A nanobody against a C_GCAxxG_C_C family redox protein

The surface this nanobody covers is made of two stretches of the target that lie far apart in sequence. One is the end of a helix and the loop that follows, carrying both charges and exposed backbone. The other runs from a loop into a helix with several hydrophobic side chains. The target is a C_GCAxxG_C_C family redox protein from Bacillota, possibly just one domain of it. Nothing here comes from experiment: the structures and the effects on binding are all computed.

Target sequence: MDDMALEARSRAGNKFKDGLNCSESILHAFNEMMNNPLNPESLKMATGFGGGLGHAGCMCGALTGSVMILGLLKGRLDPTQSREPGYDAAHDFHDRFSNENGGTCCRVLNPHEFDSPEHLRRCLKLTGGTAKLLMEFIQEKDLVDSEFAWTV

Starting nanobody: QVQLQESGGGLVQAGGSLRLSCAASGRTSSLYAMGWFRQAPGKEREFVAAVNLIFDSTYYADSVKGRFTISRDNAKNTVFLQMNSLKPEDTAVYYCAGLSSYERLITKELYAYWGKGTQVTVSS

In silico complex, binder last:
């Protein structure tokens, strides 16, 4: 349990240090831990969420990257299926993220100039911390043992 | 805006060691990483090693892991490549490179600044 959350933090942090943005780092780290369910080209979807939508400053890419992962676990493919499981997971995680960090916008969470050393250092901590929080959330909701062959 | 100057290349016997240096000057605060690439005759320039200047993390090509060590001297804006257990296959021109955007550190096309290169020759 603790091992998976620390592994998620480590993987996401290492992706960020390798040059990925906060959203990409979360998506790539969890895709690996879920035994790569995503087509490699689908990973491109995370790029625009970095810097709060390409440096627009909101919403934090660590949060939006996390919601993309929750979409794999609780989302739907067909409008005849209920959207509530996906909405509930996203809303619950949003509130947990906001309570933990004091907000949801990059402008609030990280008031340094984009890509300055200070901004990057804080974004690394936020990214790794959010990956840990997301993994703890996934475990708390009993989502680990479902459809994916999770690795540590 | 950034100038890179390599030094330390030369001729060495297989099994020997060399230490390359790269001094950065100019607007060096704009750099997020510095790295080493090499090009053997008739081959593409390939990644060797890099250091993230924000987080101090280091990266190595599989072919040099355990033999090469990248390090830096922050006070002098200098990056070093310690090359041990050299093989004839390590023979190449070694280029220092500087990354000025926060991007993938192993991707040569993303590096904006390049030195002139220094020859390393490993004889058998």
């Amino acid at each position: 349990m603790d091992d998976m959350a620390l592994e998620a933090r480590s993987r996401a942090g290492n992706k960020f240090k390798d040059g990925l943005n906060c959203s990409e780092s979360i998506l790539h780290a969890f895709n690996e831990m879920m035994n790569n369910p995503l087509n490699p080209e689908s990973l491109k979807m995370a790029t625009g969420f970095g810097g709060g939508l390409g440096h627009a400053g909101c919403m934090c890419g660590a949060l939006t990257g996390s919601v993309m992962i929750l979409g794999l676990l609780k989302g739907r493919l067909d409008p005849t299926q209920s959207r509530e499981p996906g909405y509930d997971a996203a809303h619950d995680f949003h509130d947990r993220f906001s309570n933990e960090n004091g907000g949801t916008c990059c402008r609030v969470l990280n008031p340094h100039e984009f890509d300055s050393p200070e901004h990057l250092r804080r974004c690394l901590k936020l990214t790794g911390g959010t990956a840990k929080l997301l993994m703890e959330f996934i475990q708390e909701k009993d989502l680990v043992d479902s459809e994916f062959a999770w690795t540590v | 805006q950034v100038q890179l100057q390599e030094s330390g290349g030369g001729l060495v016997q297989a099994g020997g060691s060399l230490r390359l240096s790269c001094a950065a000057s100019g607007r060096t605060s704009s750099l997020y990483a510095m790295g080493w690439f090499r090009q053997a005759p008739g081959k593409e320039r390939e990644f060797v090693a890099a250091v993230n200047l924000i987080f101090d993390s280091t990266y190595y090509a599989d072919s040099v892991k355990g033999r090469f060590t990248i390090s830096r001297d922050n006070a002098k804006n200098t990056v070093f490549l310690q090359m041990n257990s050299l093989k004839p296959e390590d023979t190449a021109v070694y280029y220092c490179a500087g990354l000025s955007s926060y991007e993938r550190l192993i991707t040569k096309e993303l590096y904006a600044y390049w030195g002139k290169g220094t020859q390393v020759t490993v004889s058998s």

Numbering is sequential along each chain, without an antibody scheme. The binder's CDR1 supplies Tyr32, which hydrogen-bonds to the backbone of target Asp115 and rests against Asp115 and Leu120. In CDR2, Ile54 lies on target Pro117 and Leu120, while Phe55 spans Phe16, Lys17, Leu120, Arg121 and Leu124. Binder Asn52 and Tyr59 bond to the backbone of target Lys17, and Tyr59 also leans on Asp18. In CDR3, Tyr102 bonds to the target backbone at Phe16 and Lys17 and sits against Gly19 and Leu120, and Arg104 forms a salt bridge with target Asp18.

Each round applies substitutions to the working design, the best nanobody so far, and is compared with it.

Round 1 tries F55P and S57R, and the variant ranks far lower. No reliable pose emerges. Ser57 only grazed target Lys17, but Phe55 bridged both stretches of the site. Proline lacks that reach and constrains the loop, making it the likelier cause, though the pair is not separated.

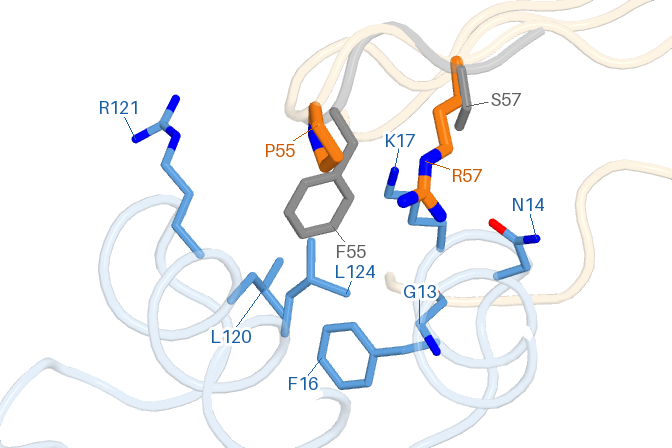
F55P and S57R laid onto the earlier pose near target Phe16, Lys17 and Leu120, with old side chains gray, new ones orange and target residues blue. In every panel, a dashed line is a polar contact in that particular model; a bond that most other predictions lack is treated as absent in the text.

Round 2 pairs I54V with Y59A and is predicted to bind more weakly. The model cannot place this variant with confidence. Valine offers less surface to target Pro117 and Leu120, and alanine cannot make the tyrosine's bond to Lys17, so either could contribute.

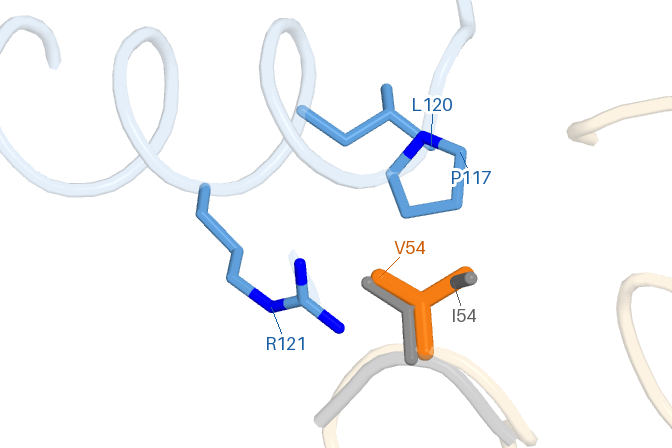
I54V beside target Pro117, Leu120 and Arg121.

Round 3 brings E103S and L105Q into CDR3, and the result is far superior by the score. Leu105 hardly reached target Lys17 and Asp18, whereas glutamine hydrogen-bonds to the Asp18 backbone. Binder Tyr59 also gains a bond to Asp18. Position 103 stays marginal, but removing a negative charge near an aspartate may help too. Both substitutions enter the working design.

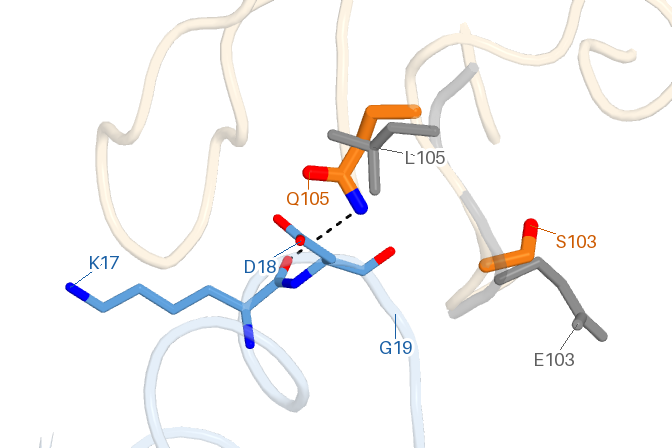
L105Q and E103S near target Lys17, Asp18 and Gly19.

With F55P and Y59D, round 4 ranks much lower. Its pose is unresolved. Proline again replaces the broad aromatic contact, and aspartate puts a negative charge where Tyr59 bonded to target Lys17 and Asp18, probably inviting repulsion from the latter.

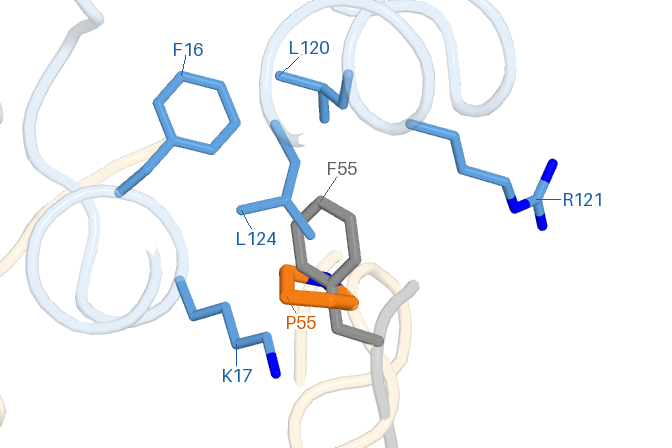
F55P overlaid on the earlier pose, with target Phe16, Lys17, Leu120, Arg121 and Leu124.

Round 5 makes one substitution, I54W, and predicted binding is much weaker. No dependable pose is found. Isoleucine sat against target Pro117 and Leu120, and tryptophan's double ring may be too large for that space.

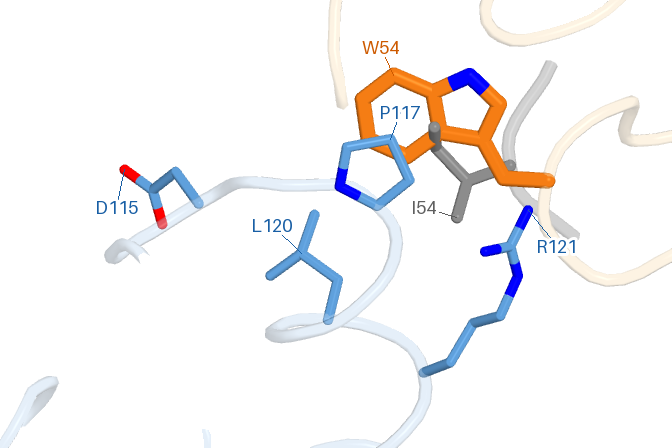
I54W among target Asp115, Pro117, Leu120 and Arg121.

Q105R and E109S, in round 6, prove far inferior by the score. The placement becomes uncertain. Glu109 had no steady contact with the target, so suspicion falls on replacing Gln105, whose amide bonded to the Asp18 backbone. A longer, charged arginine may not reproduce that geometry.

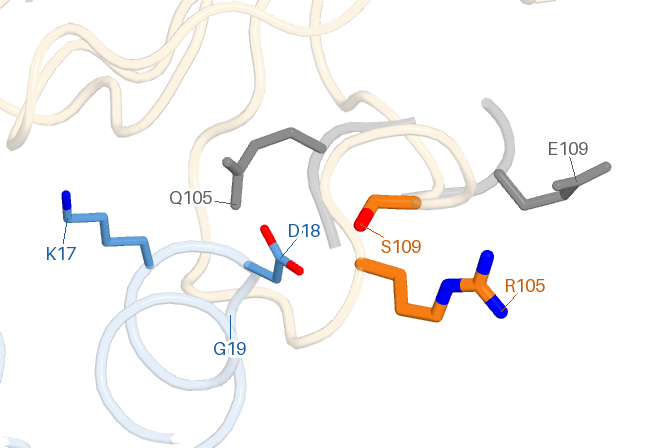
Q105R and E109S laid onto the earlier pose near target Lys17, Asp18 and Gly19.

Round 7 combines Y32W, I54W and F55M and ranks far lower. All three original side chains touched target Leu120, and the variant has no convincing pose. I54W was already costly alone, so little can be concluded about the other two.

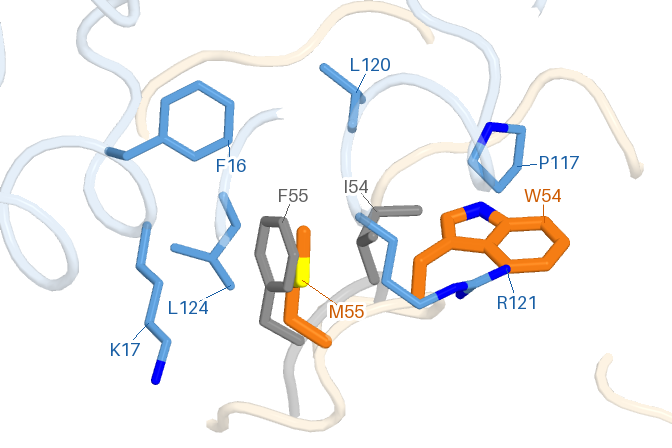
F55M and I54W around target Phe16, Pro117, Leu120 and Leu124.

Round 8 introduces I54N, F55Y and Y59Q, and the nanobody is predicted to bind much more weakly. Its position on the target is unclear. Asparagine and the tyrosine hydroxyl add polarity to a largely hydrophobic contact, while glutamine may miss Tyr59's bonds to target Lys17 and Asp18.

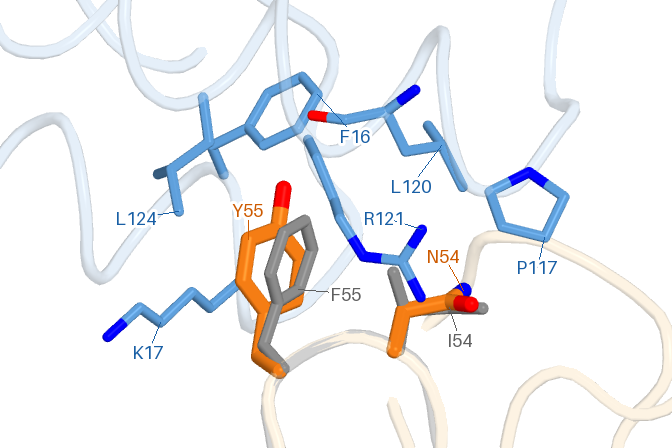
F55Y and I54N overlaid on the earlier pose near target Phe16, Pro117 and Leu120.

In round 9, Y32H, R104N and Q105Y send the ranking sharply down. No trustworthy pose results. Arg104 has only skimmed target Asp18 and Gly19 in this working design, but Tyr32 and Gln105 bonded to the backbone at Asp115 and Asp18 respectively. Disturbing both bonds could explain the drop.

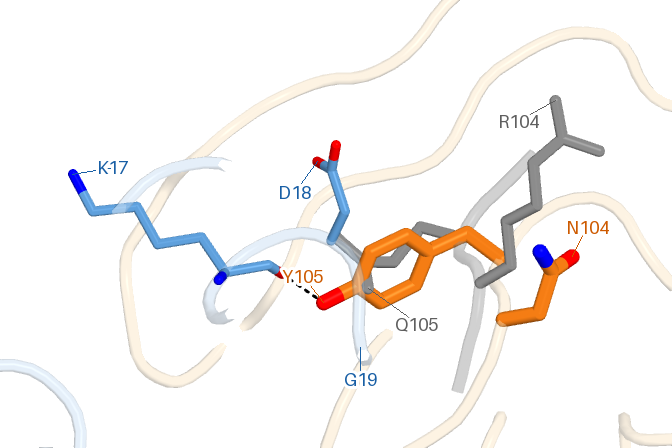
Q105Y and R104N beside target Lys17, Asp18 and Gly19.

Round 10 tests I54V with S103E and is far inferior by the score. Valine still meets target Pro117 and Leu120, and position 103 remains peripheral, but binder Gln105 loses its bond to the Asp18 backbone. The restored glutamate may unsettle CDR3 near that acidic residue, although the smaller valine could share the blame.

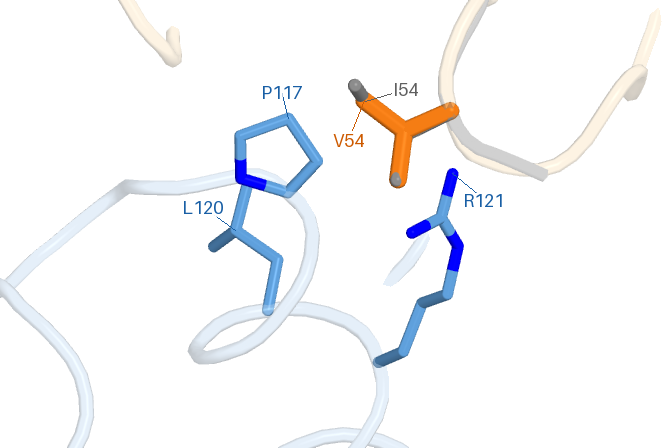
I54V against target Pro117, Leu120 and Arg121.

Round 11 makes R104S alone, which is predicted to bind more tightly. Arginine merely brushed target Asp18 and Gly19, and serine brushes Asp18, so the contacts do not explain the gain. Perhaps a long, flexible side chain is a burden once it has no salt bridge. Ser104 joins the working design.

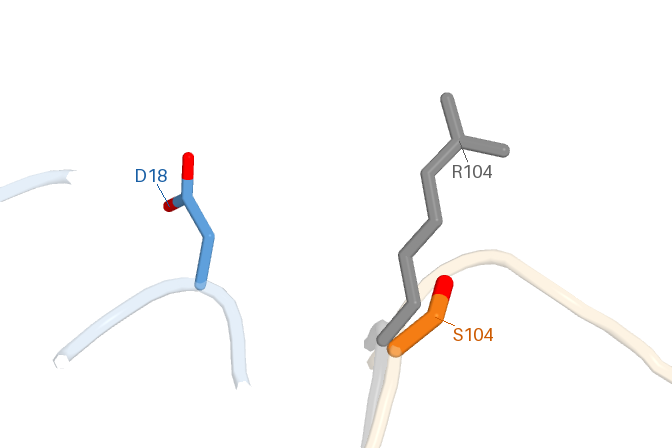
R104S next to target Asp18.

E109S by itself, in round 12, ranks about the same. Neither glutamate nor serine makes lasting contact with the target, and the working design is unchanged.

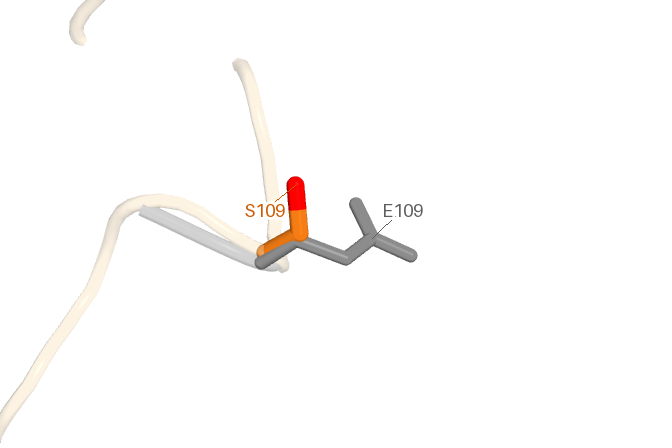
E109S, with no target residue close enough to draw.

Round 13 combines S57K, Y59H and E109S, and it ranks higher. Where Ser57 scarcely met target Lys17, lysine forms a salt bridge with Asp18. His59 gives up the tyrosine's hydrogen bonds and only grazes Asp18, and Ser109 stays out of contact. Since E109S was neutral alone, the gain probably comes from CDR2, plausibly from the new charge pair. All three are carried forward.

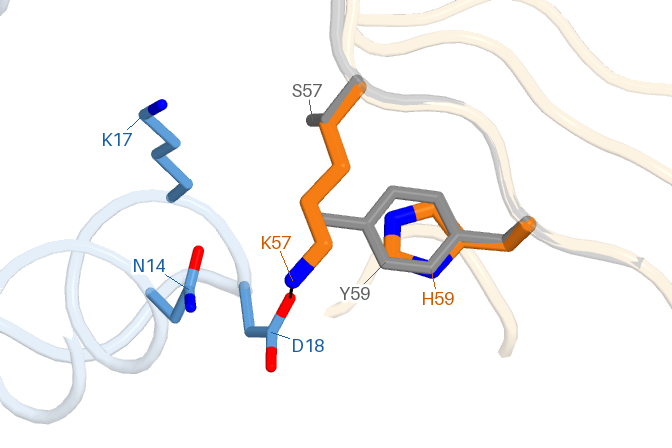
S57K and Y59H near target Asn14, Lys17 and Asp18.

Round 14 tries F55Q, and predicted binding weakens greatly. The model finds no firm pose. A polar amide seems a poor replacement for a flat ring lying against target Phe16, Leu120 and Leu124.

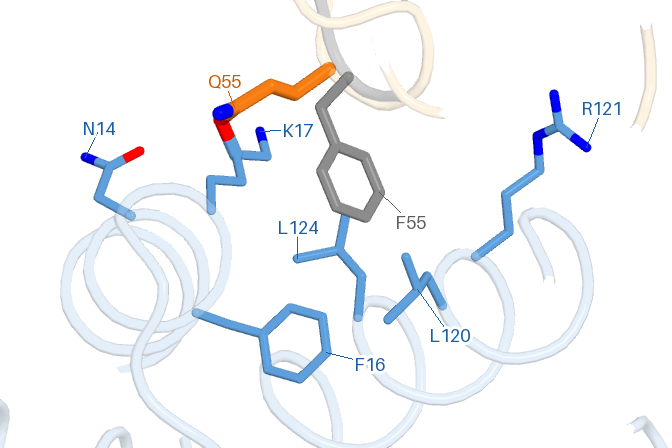
F55Q among target Phe16, Lys17, Leu120, Arg121 and Leu124.

F55V, in round 15, is far inferior by the score. Valine keeps contact with target Lys17 and Leu124 but loses Phe16, Leu120 and Arg121. Other binder residues pick up contacts, including a bond from the Ile54 backbone to target Arg121, without making up the loss. Hydrophobicity alone appears insufficient here, and the ring's size and shape seem to matter.

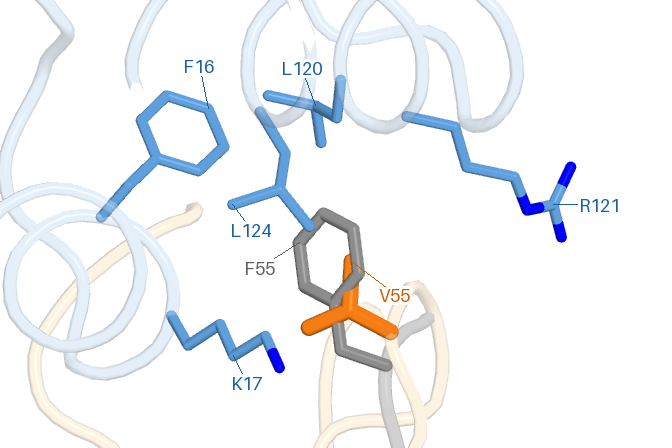
F55V facing target Phe16, Lys17, Leu120, Arg121 and Leu124.

Round 16 pairs H59N with S104Y and ranks much lower. Asn59 bonds to target Asp18, Tyr104 presses against it, and binder Lys57 gains packing. However, Tyr102 loses its bond to the Lys17 backbone and Gln105 loses its bond to the Asp18 backbone. The bulky tyrosine may be pushing CDR3 out of position.

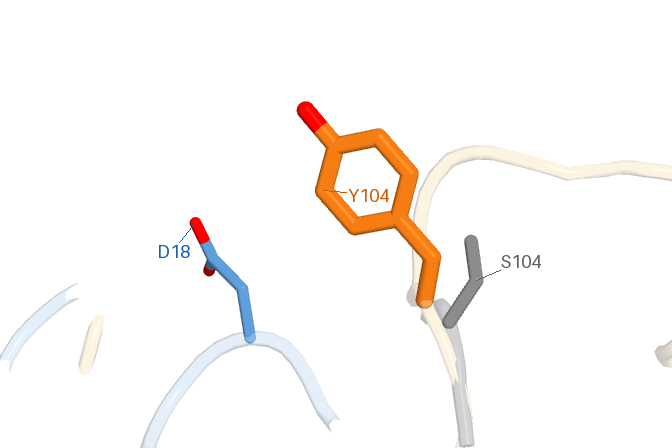
S104Y beside target Asp18.

In round 17, Y32V with S104R is predicted to bind far more weakly. Valine loses Tyr32's bond to the target Asp115 backbone and its packing on Asp115 and Leu120. Arginine, already less favored than serine at 104, again makes only glancing contact, so both substitutions probably cost something.

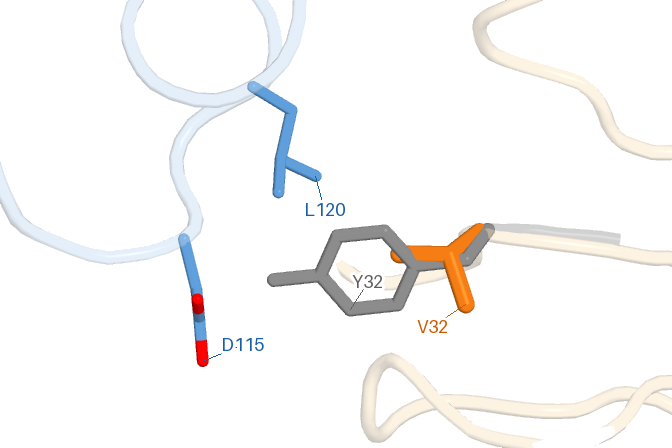
Y32V near target Asp115 and Leu120.

Round 18 applies Y102F, S103Q and S104W, and the variant ranks far lower. Phe102 still packs against the target but has no hydroxyl to bond with the Phe16 and Lys17 backbone. Gln103 remains marginal. Trp104 gains packing and a backbone bond with target Asp18, and binder His59 bonds there too, while Tyr32 loses its packing on Asp115. The missing hydroxyl is a plausible cause, but it is not tested alone.

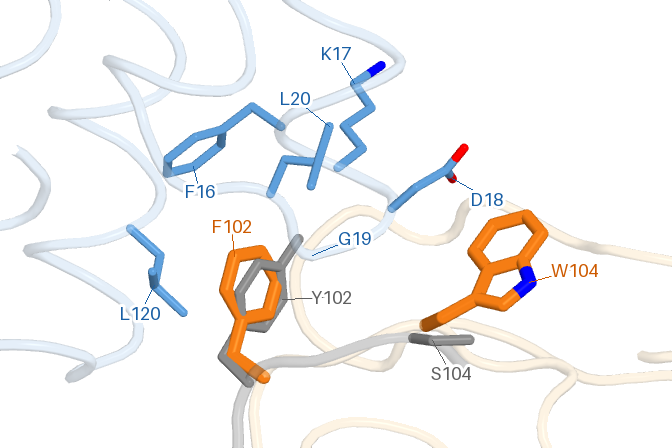
Y102F and S104W near target Phe16, Lys17, Asp18, Gly19 and Leu120.

The best design overall is the one from round 13, carrying S57K, Y59H, E103S, R104S, L105Q and E109S. It ranks far above the start, and its predicted interface is confident.

Final nanobody: QVQLQESGGGLVQAGGSLRLSCAASGRTSSLYAMGWFRQAPGKEREFVAAVNLIFDKTHYADSVKGRFTISRDNAKNTVFLQMNSLKPEDTAVYYCAGLSSYSSQITKSLYAYWGKGTQVTVSS

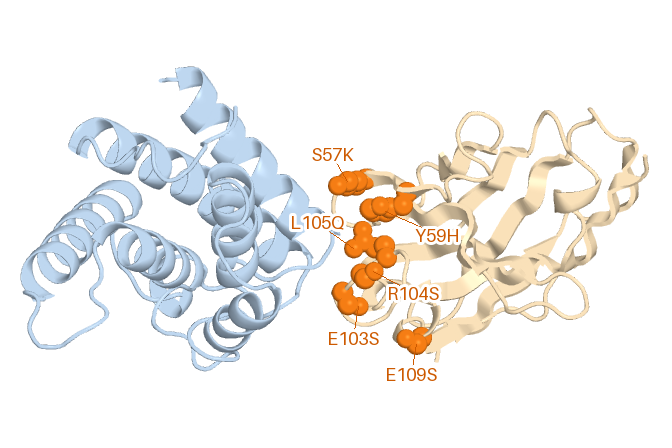
The whole final complex, with the target pale blue, the binder pale orange and side chains that differ from the start as orange spheres.

The predictions favor a binder that fits closely around target Leu120 and hydrogen-bonds to the exposed backbone nearby. The hydrophobic contact calls for phenylalanine at binder position 55 and a medium-sized aliphatic side chain, isoleucine, at 54. The backbone bonds come from Tyr32 to target Asp115, Asn52 to Lys17, Tyr102 to Phe16 and Lys17, and Gln105 to Lys17 and Asp18. Lysine at 57 complements the charge of target Asp18, small serines suit 103 and 104, and 109 seems to matter little.

The clearest things to avoid are a smaller or polar residue at 55, tryptophan at 54 and arginine at 104. Evidence from combined substitutions also argues against acidic side chains near target Asp18, aromatic bulk at 104, and trading backbone hydrogen bonds for extra packing.